# A nanobody against an Acinetobacter YHS domain-containing protein

The site on this Acinetobacter YHS domain-containing protein poses a problem of mixed chemistry. Aromatic rings, a glycine-rich strand and acidic side chains lie close together, so a binder has to cover nonpolar surface without leaving polar groups stranded.

The target sequence, possibly one domain of the protein: MKKILLILTCISISHFANAKTQNYILANGGGVDDNGLLLKNTQGKTIYAYCNQKCGPWFDHDEETGGQILKKQYIEKKVQADIQFEKNADRVAGPSADESFYFIKQIKFIE

The starting nanobody: QVQLQESGGGLVQAGGSLRLSCTASGRTFFLYTMGWFRQAPGKDREFVAAIGVDGVTTDNAGSVKGRFTISRDNAKNTVYLQMNSLKPEDTAVYYCAATHKGITRSLSDYGYWGQGTQVTVSS

Co-folded model of the target and the binder:
Amino acid sequence: MKKILLILTCISISHFANAKTQNYILANGGGVDDNGLLLKNTQGKTIYAYCNQKCGPWFDHDEETGGQILKKQYIEKKVQADIQFEKNADRVAGPSADESFYFIKQIKFIE
Amino acid sequence: QVQLQESGGGLVQAGGSLRLSCTASGRTFFLYTMGWFRQAPGKDREFVAAIGVDGVTTDNAGSVKGRFTISRDNAKNTVYLQMNSLKPEDTAVYYCAATHKGITRSLSDYGYWGQGTQVTVSS
């Protein structure tokens, strides 16, 4: 069995693993019908990504909107997340099954 | 409650461009669908454009499609209206508005309004 096969396997695994997760600052979060997070990347650009059942008990009730808002203790915390731009497929409430949004696939806090 | 303030209006010649801004108070800006409406003298207030909480999903009135672009910056609590290829019929007071419903053209769905900013397009 040749060394070339092992090298190709390692390269493939490395590229696939590195493409999924990135570091973000958790700038805010919440929602009315469906919760999401406002994630700030290392360049300071923000992306709103729907929780997709992946967020924990990180929200308070918000009387102004009738929905949820991120608890203050989580604002500006560092997270590692995999977010993907995908079709809604009835995950977010509303008529837009064919529209695409950012969805959280994995997330965890990093100290 | 969210408070809205428009800026960037003014006098511009036909074919020109303006960028309107609307800043919002408070922590909840990112939860609102944001819209721009306008009212010309002697006419009813009409829908111009809206942007959803995702910052990607937008709706534009047919009369401004391809010329006006709505965008938002949640870090700055700001929504923008980039107006290009302006026409005399774009002359109006432009209003920023917010709703916690999804994207909608209906004035009655928007619960929060700014004071308005005048845009005048000379021929």

Both chains are numbered sequentially, with no antibody numbering scheme, and all edits are in the binder. Every structure and binding effect described here is computed, and none has been measured.

## CDR2 and the aromatic patch

V53I/D54N is predicted to stabilize the complex greatly over the starting design, which has no reliable pose. Binder Ile53 lies against target Tyr48, Tyr50 and Phe101, while binder Asn54 touches Phe101 and hydrogen-bonds to the backbone of target Ser100. Added nonpolar surface and the removal of a charge may both suit these rings, but their effects cannot be separated. This variant becomes the best design so far.

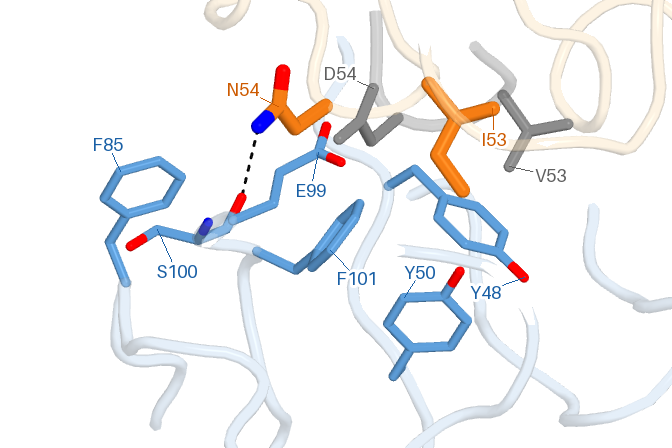
V53I/D54N near target Tyr48, Tyr50, Ser100 and Phe101, with old side chains gray, new ones orange and target residues blue. In every panel, a dashed line is a polar contact in that particular model; the description keeps to bonds found in a majority of the models.

I53F comes out behind in the prediction. Binder Phe53 keeps target Tyr48 but gives up Tyr50 and Phe101, and the bond from binder Asn54 to target Ser100 disappears. A rigid ring seems to fit here less well than a branched chain, so Ile53 stays.

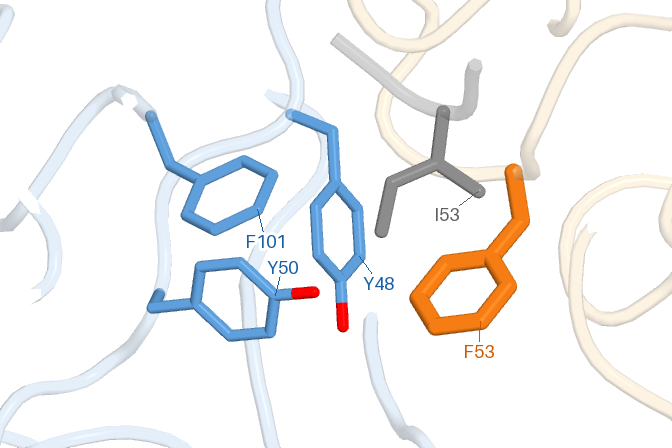
I53F beside target Tyr48, Tyr50 and Phe101.

## CDR1 along the glycine-rich strand, with CDR2 alongside

F30L brings a large predicted gain and is carried forward. Binder Leu30 retains target Asn28, Gly29 and Tyr48 while releasing Leu38 and Ile69. Its neighbor Leu31 leaves Tyr48 and gains target Asp62, Thr65 and Gln68, although the bond to Ser100 is lost. The smaller residue probably lets the loop seat itself better.

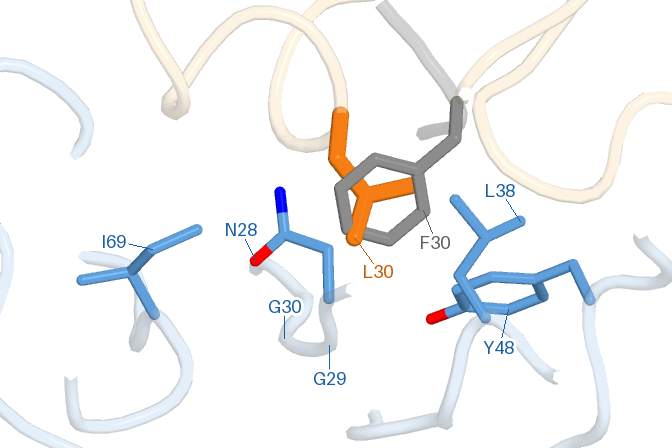
F30L among target Asn28, Gly29, Leu38, Tyr48 and Ile69.

L30Y/L31M falls far behind the best design so far in the prediction. The pose shifts. Binder Tyr30 adds a hydrogen bond to the backbone of target Gly29, but Met31 keeps only target Gly30 and Gly31, losing Asp62, Thr65, Gln68 and Ile69. Binder Arg27 also lets go of target Leu70 and Lys72. Either edit could be responsible, and neither is kept.

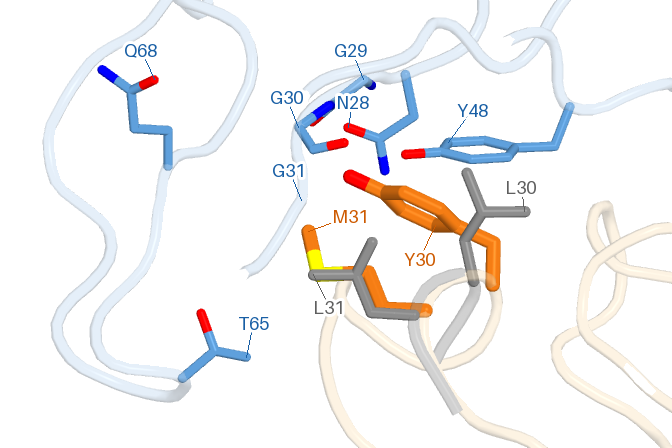
L30Y/L31M near target Gly29, Gly30, Gly31 and Thr65, with the old binder overlaid on the new pose.

L31Q/V56T is predicted to destabilize the complex severely. In a different pose, binder Gln31 hydrogen-bonds to target Tyr48 and the backbone of Gly30, Val32 and Asp34, while binder position 56 moves from target Phe101 to Phe85. The new bonds apparently do not make up for the original nonpolar packing.

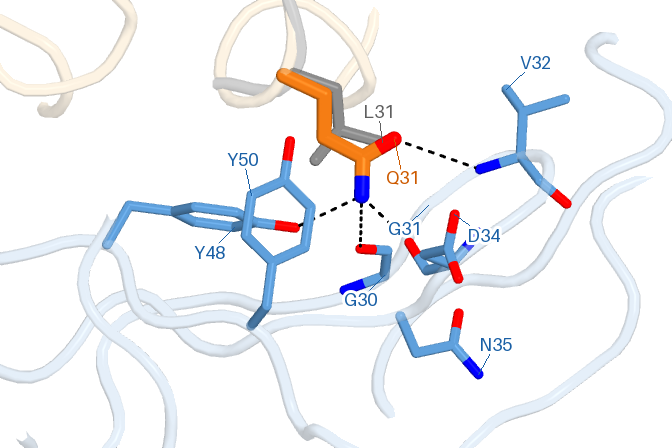
L31Q near target Gly30, Val32, Asp34 and Tyr48, with the old binder overlaid on the new pose.

R27K/I53Y gives a large predicted loss. Binder Lys27 preserves the backbone hydrogen bond to target Asn28, but lacks the arginine's bond to the Leu70 backbone and its packing against Lys72. Binder Tyr53 adds target Gly31 and Val32 to its Tyr48 contact. Positive charge alone may not replace arginine's broad hydrogen-bonding group, though the ring at 53 is also suspect.

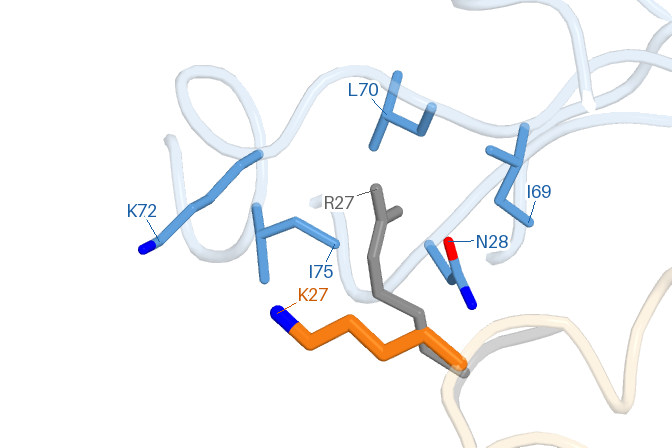
R27K beside target Asn28, Leu70 and Lys72.

R27W/T57V comes out far behind in the prediction, with no dependable pose. Binder Thr57 only grazed target Pro95, Glu99 and Phe101, so removing Arg27 and its bond to target Leu70 is the likelier cause, though it is not tested alone.

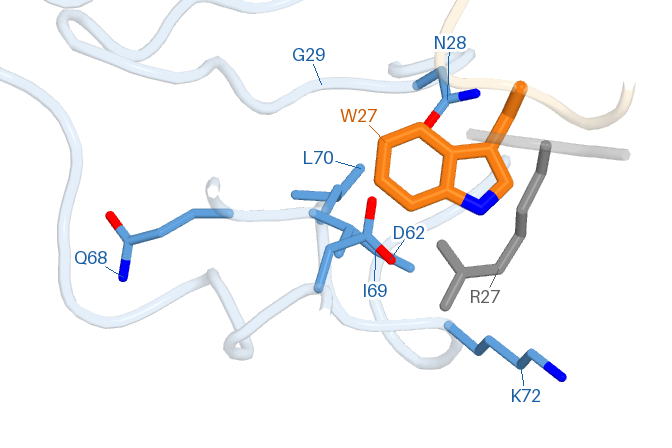
R27W near target Asn28, Ile69, Leu70 and Lys72.

With R27S/L30F, the predicted loss is large. Binder Ser27 hardly reaches target Asn28. Phe30 regains target Leu38, while binder Leu31 loses target Asp62, Gln68 and Ile69. This agrees with the earlier hint that a ring at 30 compromises its neighbor, although the shortened residue 27 may contribute.

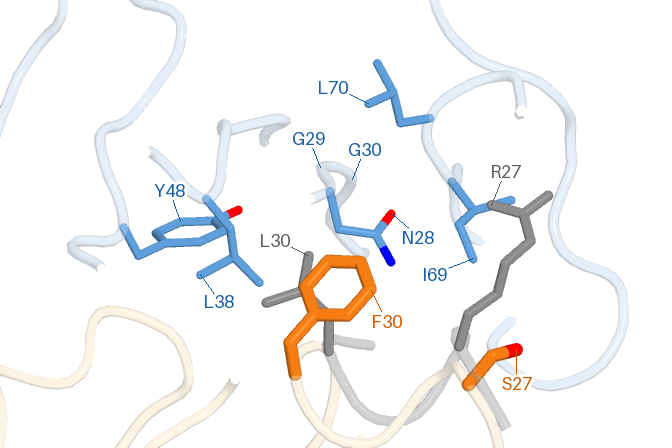
R27S/L30F near target Asn28, Leu38, Tyr48 and Leu70.

Y32V/I53W is predicted to destabilize the complex greatly, and no pose can be trusted. Previously, binder Tyr32 rested on target Thr65 and binder Ile53 on target Tyr48. Shrinking one while enlarging the other may disturb both loops.

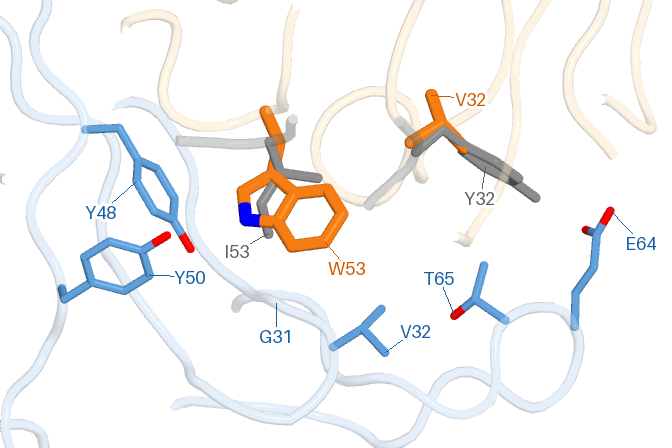
Y32V/I53W near target Tyr48, Tyr50, Glu64 and Thr65.

## Single positions around Tyr48 and Tyr50

N54L comes out about level in the prediction. In the best design so far, binder Asn54 lies against target Tyr48, Tyr50 and Phe101 and hydrogen-bonds to Tyr50. Leucine keeps only the packing on the tyrosines. Elsewhere, binder Val56 loses target Phe101 and binder Arg27 gains a salt bridge to target Asp60. The bond to Tyr50 appears dispensable or compensated, and Asn54 is retained.

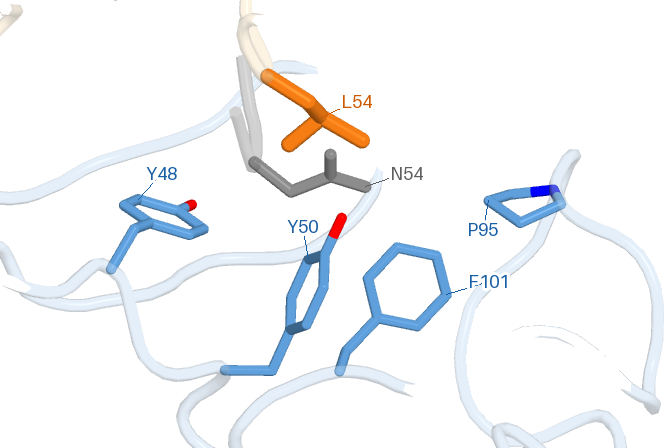
N54L beside target Tyr48, Tyr50 and Phe101.

L31G produces a large predicted loss. Binder Leu31 bridged target Gly30 and Gly31 to Asp62, Thr65, Gln68 and Ile69. Glycine has no side chain to fill that space, and in a different pose it only brushes target Tyr48 and Tyr50. This single edit suggests that the leucine anchors the loop.

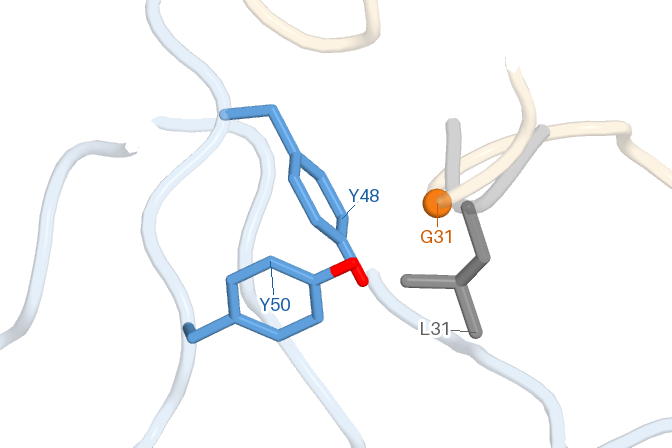
L31G near target Tyr48 and Tyr50, with the old binder overlaid on the new pose.

L30K lands far behind in the prediction and leaves the pose uncertain. Binder Leu30 sat against target Asn28, Gly29 and Tyr48, none of which offers a countercharge, so burying lysine there is probably costly.

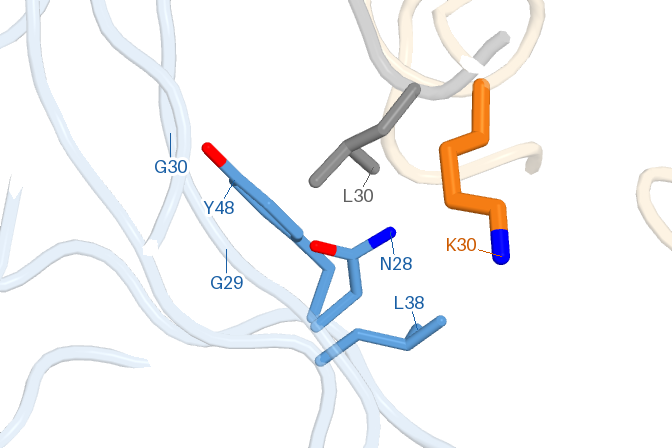
L30K near target Asn28, Gly29 and Tyr48.

## The edge at Asp62 and Glu64

T28N/T57S comes out ahead in the prediction and becomes the best design so far. Binder Thr28 scarcely met target Asp62 and Ile69, whereas asparagine packs against Asp62 and hydrogen-bonds to it and to Glu64. Binder Tyr32 and the Val2 backbone also gain bonds to Glu64, while binder Tyr112 loses its own. Ser57 remains as peripheral as the threonine was. An amide donating to carboxylates is the plausible explanation, though neither edit is isolated.

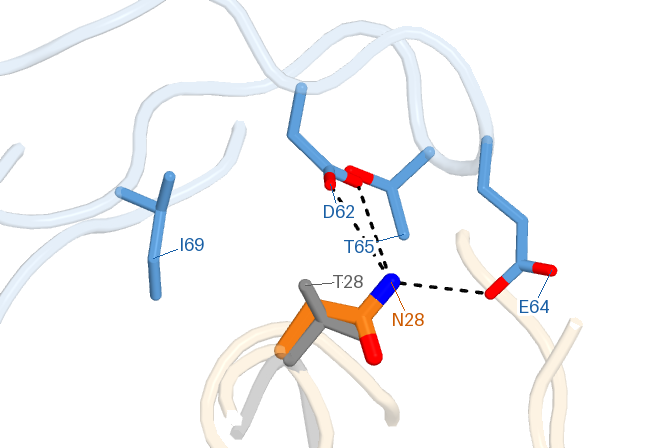
T28N beside target Asp62, Glu64 and Ile69.

N28L/Y112F is predicted to destabilize the complex substantially. Binder Leu28 cannot bond to target Asp62 and Glu64 and touches Ile69 instead. In CDR3, Phe112 all but loses the packing that tyrosine had against Glu64, and the bond from binder Val2 goes too. Both edits remove donors near acidic groups, which probably explains the loss.

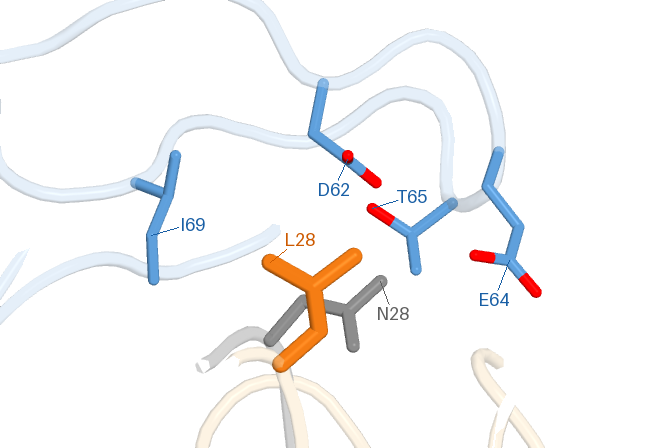
N28L beside target Asp62, Glu64 and Ile69.

## The flanks of the glycine-rich strand

I53F, now on the background containing Leu30, Asn28 and Ser57, again gives a predicted loss. Either residue at binder position 53 contacts target Tyr48, and the only contact to disappear is between binder Tyr112 and target Glu64. The local contacts do not explain the result.

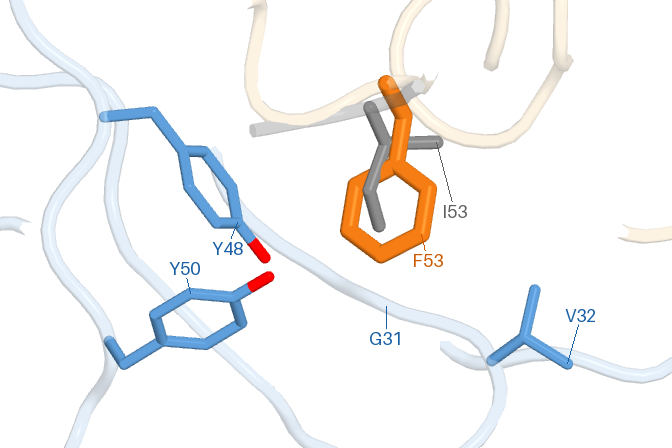
I53F near target Gly31, Val32, Tyr48 and Tyr50.

L31F comes out far behind in the prediction. Binder Phe31 keeps target Asp62, Thr65, Gln68 and Ile69 and adds Gly67, but leaves Gly30 and Gly31. Binder Arg27 gains salt bridges to target Asp62 and Glu64 while losing its backbone bond to target Asn28, and binder Gln1 and Val2 lose their bonds to Glu64. The ring seems to pull the loop away from the strand.

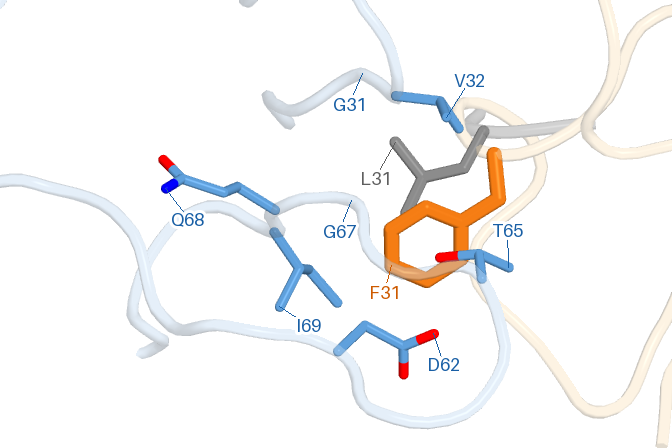
L31F among target Gly31, Asp62, Thr65, Gly67, Gln68 and Ile69.

## What this target wants from a binder

The best design overall carries T28N/F30L/V53I/D54N/T57S. It comes out far ahead of the start in the prediction, with a confidently modelled interface.

Its sequence: QVQLQESGGGLVQAGGSLRLSCTASGRNFLLYTMGWFRQAPGKDREFVAAIGINGVSTDNAGSVKGRFTISRDNAKNTVYLQMNSLKPEDTAVYYCAATHKGITRSLSDYGYWGQGTQVTVSS

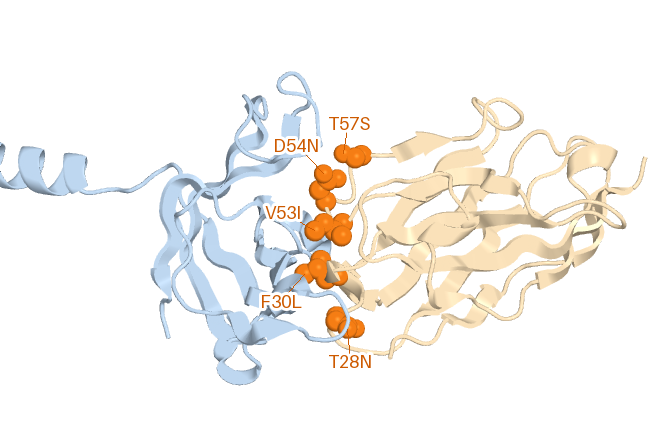
The final complex, with the target pale blue, the binder pale orange and side chains that differ from the start as orange spheres.

The predictions favor an interface carried mainly by CDR1. They prefer leucine at binder position 30, against target Asn28, Gly29 and Tyr48, and at 31, spanning from the glycine-rich strand to Thr65 and Ile69. They also support arginine at 27, reaching the target Leu70 backbone, though every replacement came with another edit. Target Asp62 and Glu64 appear to suit hydrogen-bond donors, supplied by binder Asn28, Tyr32 and the N-terminal backbone.

In CDR2, the predictions favor isoleucine at 53 against target Tyr48 and accept asparagine or leucine at 54, with binder Val56 covering target Phe101. They argue against rings at 30, 31 or 53, lysine at 30, glycine at 31, and stripping donors from the acidic edge. New hydrogen bonds or salt bridges bring no predicted gain in the variants where position 31 loses its fit.